# Antibody Fv design against a Bacteroidota/Chlorobiota nucleotidyltransferase domain-containing protein

The target is a nucleotidyltransferase domain-containing protein from the Bacteroidota/Chlorobiota group.

Target sequence: MDKRTFKIIANYIEYIRGKNIPIKKAYLFGSYARNSYSTNSDIDLALILGELTPENKFDTQVQLLLLASDIDTRIEPHPFGLKDFNHSNPFASEIIKTGIEVL

Starting Fv, numbered sequentially along each chain: VH: QVQLVQSGAEVKKPGASVKVSCKASGYTFTDHVMQWVRQAPGQGLEWMGEIWPGTGETEYTENFKDRVTMTRDTSTSTVYMELSSLRSEDTAVYYCARVAIKSVLIYGMDVWGQGTLVTVSS VL: DIQMTQSPSSLSASVGDRVTITCGASENISYRLNWYQQKPGKAPKLLIYGANNLADGVPSRFSGSGSGTDFTLTISSLQPEDFATYYCQNFNLDGRTFGQGTKVEIK

Computed backbone of the complex, before any changes:
Amino acid sequence: MDKRTFKIIANYIEYIRGKNIPIKKAYLFGSYARNSYSTNSDIDLALILGELTPENKFDTQVQLLLLASDIDTRIEPHPFGLKDFNHSNPFASEIIKTGIEVL
Amino acid sequence: QVQLVQSGAEVKKPGASVKVSCKASGYTFTDHVMQWVRQAPGQGLEWMGEIWPGTGETEYTENFKDRVTMTRDTSTSTVYMELSSLRSEDTAVYYCARVAIKSVLIYGMDVWGQGTLVTVSS
Amino acid sequence: DIQMTQSPSSLSASVGDRVTITCGASENISYRLNWYQQKPGKAPKLLIYGANNLADGVPSRFSGSGSGTDFTLTISSLQPEDFATYYCQNFNLDGRTFGQGTKVEIK
Repeated sequence: MDKRTFKIIANYIEYIRGKNIPIKKAYLFGSYARNSYSTNSDIDLALILGELTPENKFDTQVQLLLLASDIDTRIEPHPFGLKDFNHSNPFASEIIKTGIEVL
Repeated sequence: QVQLVQSGAEVKKPGASVKVSCKASGYTFTDHVMQWVRQAPGQGLEWMGEIWPGTGETEYTENFKDRVTMTRDTSTSTVYMELSSLRSEDTAVYYCARVAIKSVLIYGMDVWGQGTLVTVSS
Repeated sequence: DIQMTQSPSSLSASVGDRVTITCGASENISYRLNWYQQKPGKAPKLLIYGANNLADGVPSRFSGSGSGTDFTLTISSLQPEDFATYYCQNFNLDGRTFGQGTKVEIK
């Protein structure tokens, strides 16, 4: 992970925590984790929250995306509940195997 | 065993340059930021700058930005710090240190080289 | 640049004493503060990272506390090997500065 990407992720995580969003873990995945990104690539972040319900997931995603635009518009947040971020979820499993734990 | 081994002590005249090496072993060289800190005799610690070995990106403090150059050689897992236009006040022990990143919010220099004494005298 | 001010600059203490060293930052740095120990002729050693996290292999008599601008390193029961100089460090993304150091000496 390069210095600019590290700073962008750090600023975003600090910003969303300042908004009282209780992230427990975070992973960088996708092209930035593989160091294969271009100028148009998203910075894909899995954000693991203590609680995330089917009822609040959409609103949480929208909130995280709006906050991302205050930092860097390339940030693509992907919220997960702590209970759902494990190897029985195929998307989460791929992130655990190939991603970079950043929080 | 994670190790940082620095080049030996140097004696230089004012106006010369010095290049200190820092060879890393026991970990994936490109996974950790390398930072440089100096300490003049009887004085505290002064952060000089850093290099990101994966990309070669650097950042230097204002006090050094015009005189310091940090480079790396990924094939030998070695970082170099070159300080030019030396003055007597540059006499110090120069340390390299690896950054352990626990998260993007929490990190520190967990492994240090043994230090390299650079003496600048006429 | 963020200035880091340690207090005291030196202290004398006996084995078994509780020792407290403070570090003040000129701006809010959240939890971005590390503590290092340095013995004469040796490289510094990381003790505490992120204000209150004990580094690997560091004895539990060391602890850190604080956030924002006011931080404290505590040694609950001073041991002979703890006589050293201690440095706090701001580890902000846009700047890294050390405090001037606190020398802990035998009384």

All structures and binding outcomes here come from a structure prediction model, and none has been measured.

## CDR-H3 and the light-chain loops

Round 1 makes heavy-chain G108F in CDR-H3, and the calculation favors it over the starting design. Neither residue has a steady contact with the target, and heavy-chain T55 loses its packing against target D2, so the contacts do not explain the gain. Replacing a flexible glycine may help the loop hold its shape. This variant becomes the parent, the best design so far, on which the next edit is made and judged.

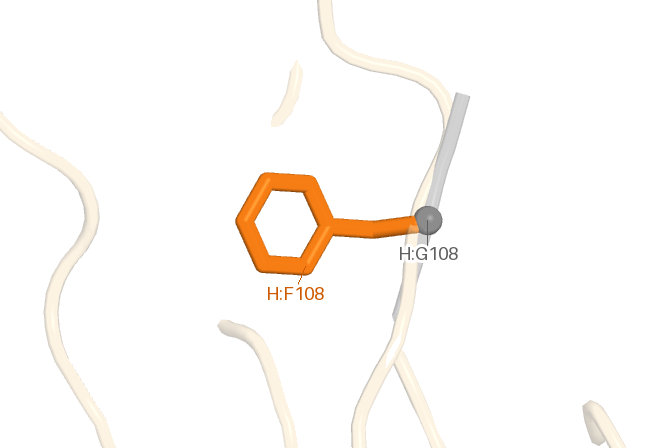
Heavy-chain G108F, with the old side chain in gray and the new one in orange; target residues, blue in the close-ups, are too distant to appear here. Only one of the repeated predictions is pictured each time, with dashes for its possible hydrogen bonds; a bond that most other predictions lack is treated as absent in the text.

Round 2 tries heavy-chain S103F, also in CDR-H3, and the result is a far poorer predicted binder. The serine rests against target L103, at the end of the target's C-terminal strand. With phenylalanine the model cannot place the antibody with confidence, so there are no reliable new contacts to compare. The ring may be too bulky for this spot. The parent is unchanged.

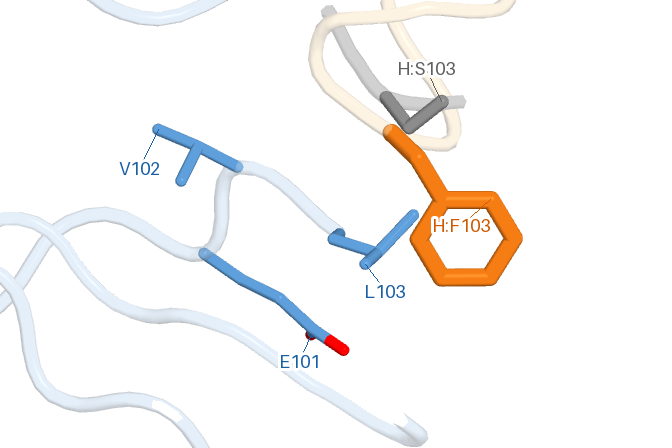
Heavy-chain S103F beside target E101, V102 and L103.

In round 3, light-chain S30K/R96L makes the modelled interaction stronger. S30 in CDR-L1 only grazes target E14, whereas the longer, positively charged lysine forms a salt bridge with it. Light-chain Y31 also gains a hydrogen bond to E14, light-chain D94 pairs with target K7, and heavy-chain T55 returns to target D2. Position 96 in CDR-L3 has no consistent target contact as arginine or leucine. Better pairing around E14 is a plausible cause, but the two edits are not tested separately. Both are carried forward.

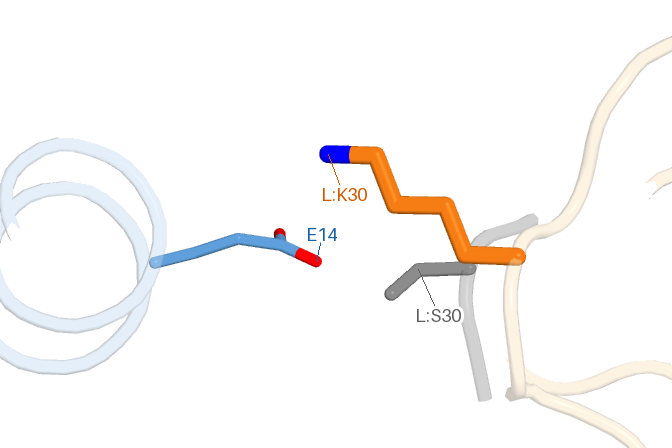
Light-chain S30K and target E14.

Round 4 combines heavy-chain L105V with light-chain L93I and is disfavored by the calculation. L105 in CDR-H3 lies across A10, I13, E14 and R17 of the target's N-terminal helix and reaches target L103, while the shorter valine keeps only E14. In CDR-L3, L93 packs against target F6, K7 and A10. Isoleucine gives up A10, although its backbone gains a hydrogen bond to target K3. The bond from light-chain Y31 to E14 also disappears. Thinner coverage of the helix probably matters, and either edit could be responsible. Neither is kept.

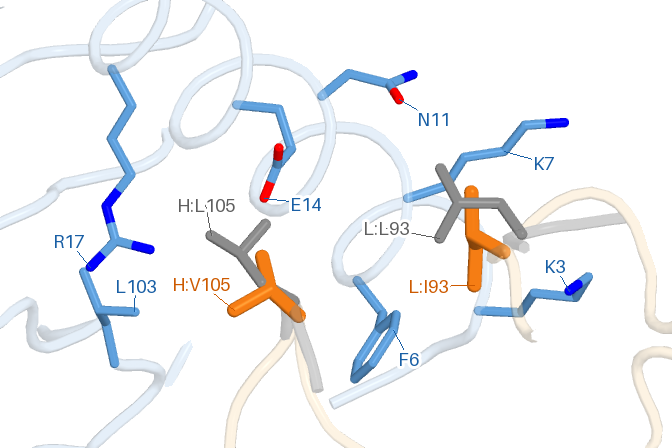
Heavy-chain L105V and light-chain L93I among target K3, F6, K7, N11, E14, R17 and L103.

With heavy-chain L105F alone in round 5, the modelled interaction gets weaker. Phenylalanine retains target A10, I13, E14 and L103 but loses R17, and light-chain Y31 again loses its hydrogen bond to E14. Since valine also misses R17, the site seems to suit leucine's particular length and branching more than hydrophobic bulk as such. Leucine stays.

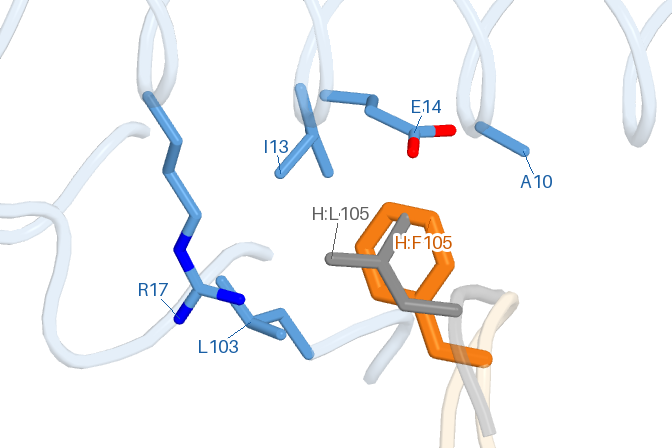
Heavy-chain L105F against target A10, I13, E14, R17 and L103.

## Heavy-chain contacts with the helix and strand

Round 6 introduces heavy-chain W52L in CDR-H2, which the calculation strongly disfavors. The tryptophan spans target D2, K3 and F6 at the start of the helix, and the leucine variant yields no dependable binding pose. A broad indole ring can cover both an aromatic neighbor and the hydrocarbon stem of a lysine, and leucine probably offers too little surface to do the same. The parent keeps W52.

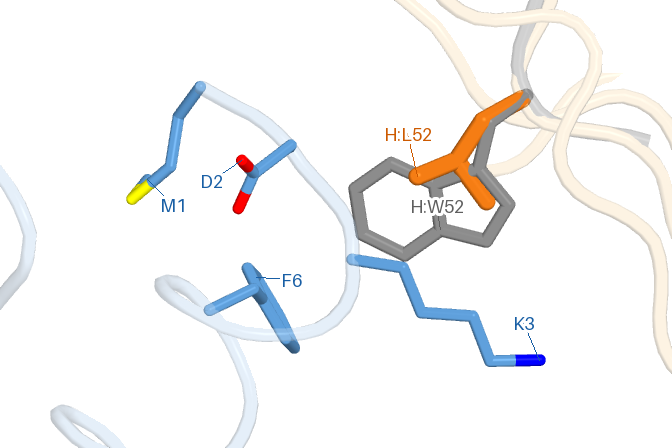
Heavy-chain W52L laid onto the parent's pose, with target M1, D2, K3 and F6.

Heavy-chain S103N, in round 7, gives a poorer predicted binder. Asparagine touches target L103 just as serine does, so the contacts alone do not account for the drop. It is polar like serine but somewhat larger, and it costs less than phenylalanine does, which is consistent with a limit on size. The edit is dropped.

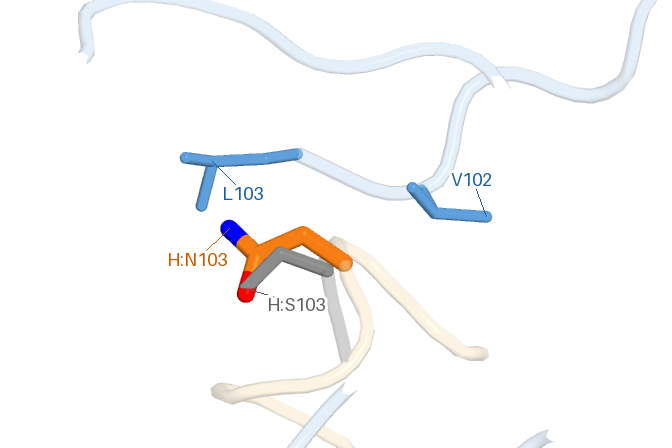
Heavy-chain S103N next to target V102 and L103.

Round 8 tests heavy-chain I101L in CDR-H3, and the variant is a better predicted binder. Both residues pack against target F6, with no change of partner to explain the difference. They have the same size and similar hydrophobicity, but leucine branches one carbon farther from the backbone, which may fit the ring or the surrounding loop more comfortably. I101L joins the parent.

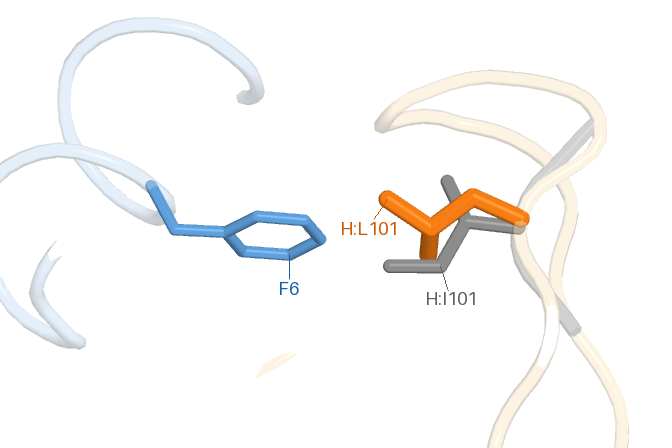
Heavy-chain I101L and target F6.

Round 9 pairs two heavy-chain edits, E50D/S103Y, and the modelled interaction gets much weaker. In CDR-H2, E50 makes only marginal contact with target K3 in this parent, while D50 forms a salt bridge with it. Tyrosine at 103 extends serine's contact with target L103 to E101 and V102. Heavy-chain L105 picks up target E14, but heavy-chain Y107 comes away from target F6. The added contacts therefore do not make a better design. The earlier results at 103 make the tyrosine the likelier cause, although E50D is not tested alone. Both edits are discarded.

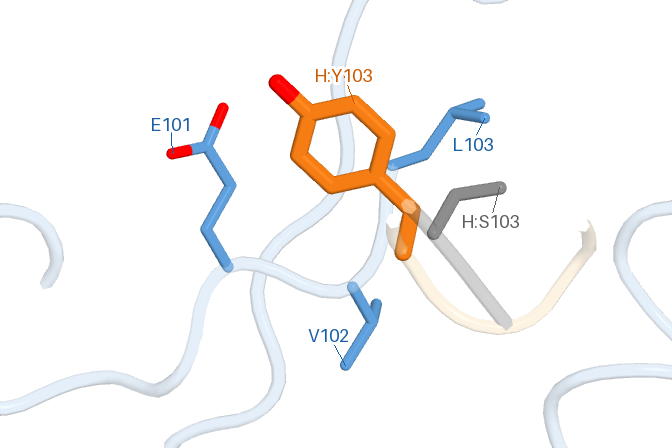
Heavy-chain S103Y alongside target E101, V102 and L103.

In round 10, heavy-chain V104L is disfavored by the calculation. This CDR-H3 residue sits between helix and strand, packing against target F6, I9, A10 and V102 and making a backbone-to-backbone hydrogen bond with V102. Leucine preserves all of this and also reaches target M1. No lost contact explains the result, so its shape may simply fit the site less well. The parent retains valine.

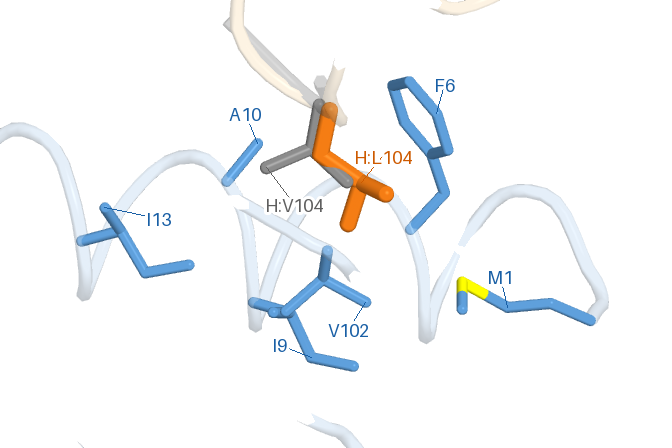
Heavy-chain V104L among target M1, F6, I9, A10, I13 and V102.

## CDR-L2 and the charged contacts

Round 11 makes light-chain N52S in CDR-L2, and the modelled interaction is essentially unchanged. Neither side chain engages the target steadily, so exchanging one small polar residue for another has little to act on. The parent stays as it is.

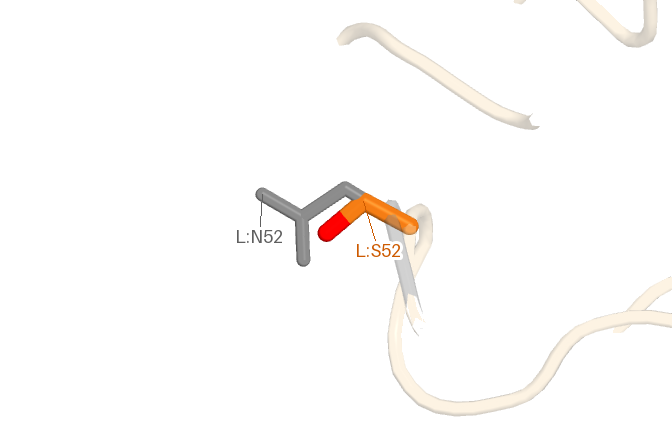
Light-chain N52S, with no target residue near enough to be drawn.

Heavy-chain Y107Q with light-chain D94W, in round 12, gives a poorer predicted binder. Y107 in CDR-H3 packs against target F6, and glutamine makes no lasting contact in its place. D94 in CDR-L3 forms a salt bridge with target K7, whereas tryptophan lies against the lysine without balancing its charge. Heavy-chain E59 takes up a salt bridge with K7, the backbone of heavy-chain T58 bonds to target K3, and light-chain L93 leaves F6 and gains target N11. These new contacts apparently fail to compensate for the losses at F6 and K7, though the cost cannot be divided between the edits. Neither is adopted.

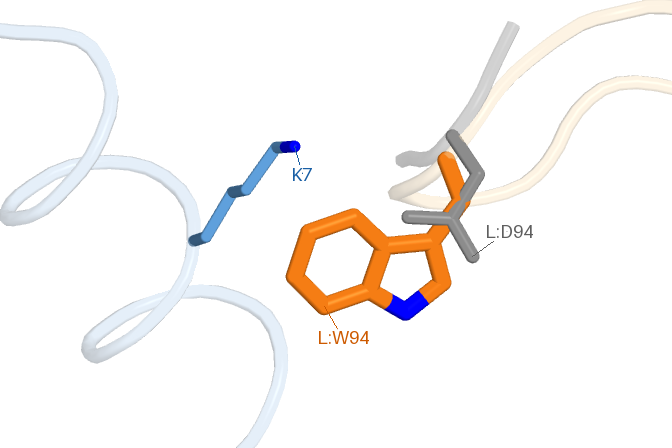
Light-chain D94W beside target K7.

Round 13 applies heavy-chain E57R/T58S in CDR-H2 and is heavily disfavored by the calculation. In the parent, E57 sits close to the like charge of target D2 but also hydrogen-bonds to the backbone of target K3, which T58 just brushes. Arginine might be expected to relieve the repulsion, yet the model finds no convincing pose for the variant. A glutamate can accept a hydrogen bond from a backbone amide and suits the positive start of a helix, and arginine offers neither advantage. That could explain the loss, although T58S may contribute. The parent keeps both residues.

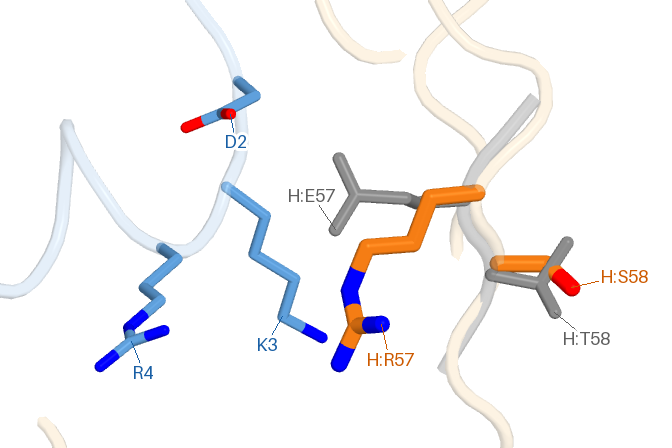
Heavy-chain E57R/T58S laid onto the parent's pose, near target D2, K3 and R4.

## The CDR-H3 tip and CDR-L3

With heavy-chain S103L in round 14, the modelled interaction becomes far weaker. The new leucine packs against target L103, as serine does, so the contacts give no direct reason. Every replacement tried here is larger than serine and fares worse, whether polar, aliphatic or aromatic. This suggests that space is tight or that serine supports the loop's shape. Serine remains.

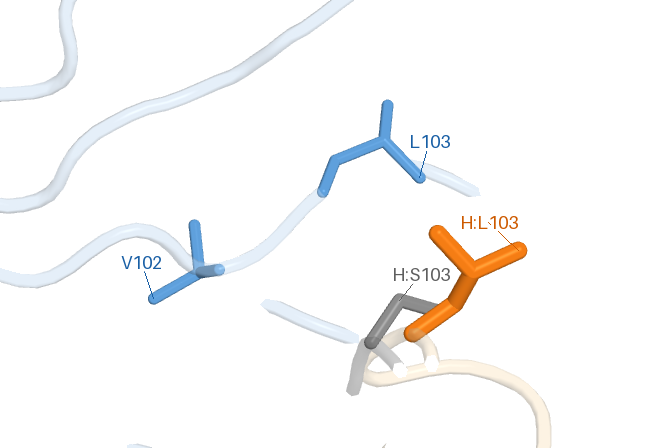
Heavy-chain S103L next to target V102 and L103.

Round 15 tries heavy-chain V104F, and the calculation favors it. Phenylalanine keeps valine's packing against target F6, I9, A10 and V102, preserves the backbone hydrogen bond to V102, and adds target M1. Leucine reaches the same residues in round 10 with the opposite outcome, so touching M1 cannot be the whole explanation. A flat aromatic ring may fill this hydrophobic site more closely, perhaps helped by the neighboring ring of F6. V104F is carried forward.

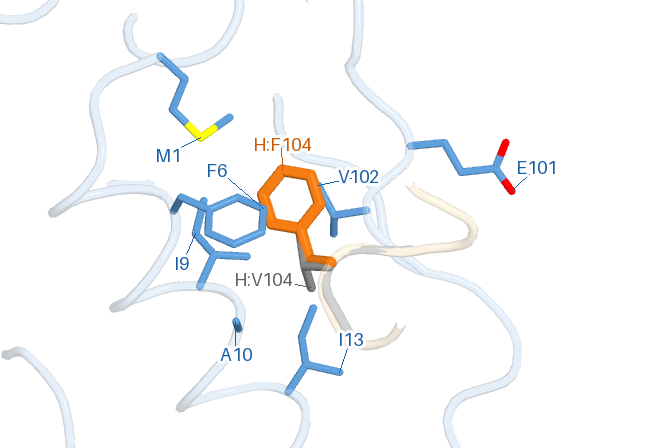
Heavy-chain V104F among target M1, F6, I9, A10, I13, E101 and V102.

Light-chain L93W, in round 16, makes a poorer predicted binder. Like isoleucine earlier, tryptophan holds on to target F6 and K7 and gains a backbone hydrogen bond to K3, but loses A10. Heavy-chain T55 and E57 also move away from target D2. The large ring may shift how the antibody sits on the helix, and the extra hydrogen bond does not seem to offset this. The parent keeps L93.

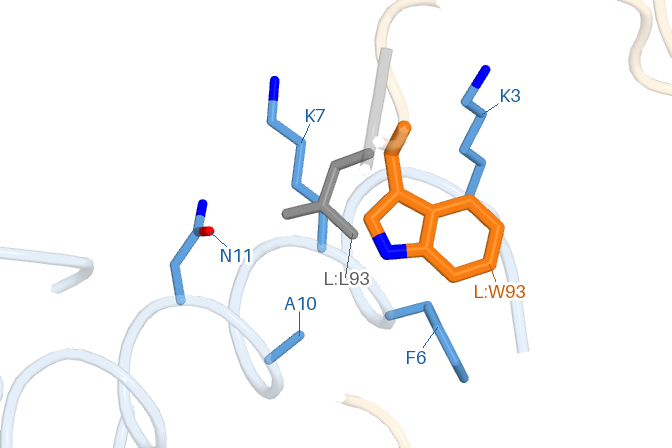
Light-chain L93W with target K3, F6, K7, A10 and N11.

In round 17, heavy-chain F104V together with light-chain G95T weakens the modelled interaction. The return to valine gives up target M1 and leaves the position's other contacts intact. Position 95 in CDR-L3 has no steady hold on the target as glycine or threonine, but nearby light-chain L93 loses target F6 and K7. Round 15 suggests that removing the phenylalanine is costly by itself, and threonine may also disturb the CDR-L3 backbone. Neither edit is retained.

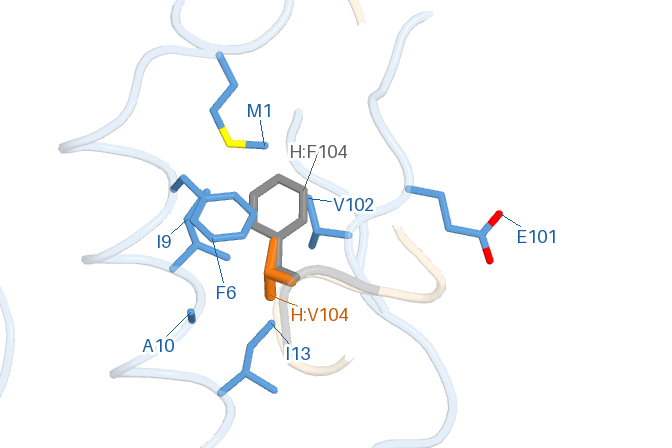
Heavy-chain F104V with target M1, F6, I9, A10, I13, E101 and V102.

Round 18 makes heavy-chain A100D/F104V, which is disfavored by the calculation. Position 100 in CDR-H3 has no consistent target contact before or after. Valine at 104 loses target M1 and this time touches I13. Heavy-chain K102 gains a backbone hydrogen bond to target L103, while heavy-chain S103 loses its packing there, and both heavy-chain L105 and light-chain L93 leave target A10. The loop appears to settle differently, but the aspartate's effect cannot be separated from the loss of phenylalanine. The parent stands.

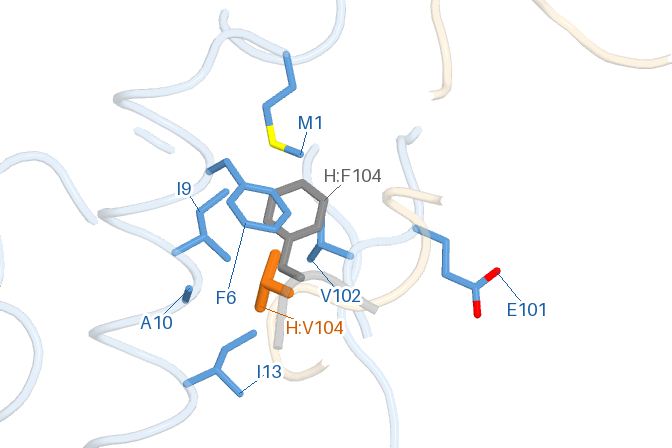
Heavy-chain F104V from the A100D/F104V variant, with target M1, F6, I9, A10, I13, E101 and V102.

## The assembled interface

The best design overall is the round 15 variant, carrying heavy-chain I101L/V104F/G108F and light-chain S30K/R96L. It is a far better predicted binder than the starting design, and its interface is modelled with confidence.

Final Fv: VH: QVQLVQSGAEVKKPGASVKVSCKASGYTFTDHVMQWVRQAPGQGLEWMGEIWPGTGETEYTENFKDRVTMTRDTSTSTVYMELSSLRSEDTAVYYCARVALKSFLIYFMDVWGQGTLVTVSS VL: DIQMTQSPSSLSASVGDRVTITCGASENIKYRLNWYQQKPGKAPKLLIYGANNLADGVPSRFSGSGSGTDFTLTISSLQPEDFATYYCQNFNLDGLTFGQGTKVEIK

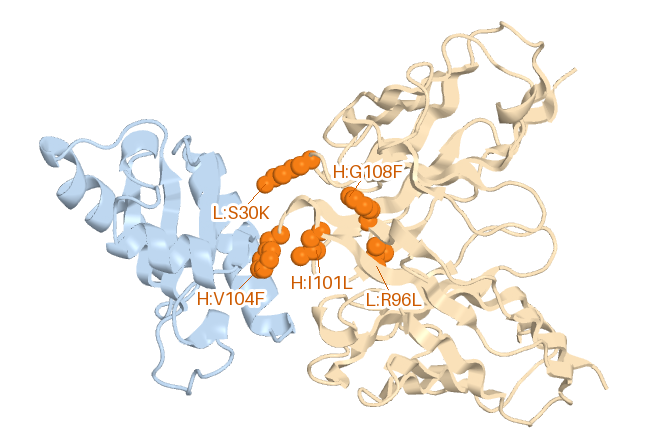
The whole final complex, with the target in pale blue, the antibody in pale orange and the side chains that differ from the start as orange spheres.

## What the target wants

The predictions favor close hydrophobic packing along the target's N-terminal helix and the adjoining strand. Target F6 is the center, surrounded by heavy-chain W52, L101, F104 and Y107 and light-chain L93. Heavy-chain 104 does best as phenylalanine, bridging helix and strand with its backbone bonded to target V102. Leucine is the preferred residue tested at heavy-chain 101 and 105 and light-chain 93, and heavy-chain 52 favors tryptophan's broad ring. Heavy-chain 103 does best as a small serine.

Around this core, the favored design matches the helix's charges. Heavy-chain E50 and E59 pair with target K3, heavy-chain E57 bonds to its backbone, and light-chain D94 pairs with target K7. Target E14 is met by light-chain Y31 and R32. Light-chain K30 also reaches E14 when introduced, though that salt bridge is not among the final model's contacts. Heavy-chain F108 is favored without any steady target contact, so residues behind the interface deserve attention too.

The predictions argue against enlarging heavy-chain 103, shrinking heavy-chain W52, or replacing the leucines at heavy-chain 105 and light-chain 93. On the less direct evidence of paired edits, they also discourage reversing the charge of heavy-chain E57 or giving up heavy-chain Y107 and light-chain D94. Extra contacts alone are a poor guide on this target, where side chains that touch the same residues can have opposite predicted effects.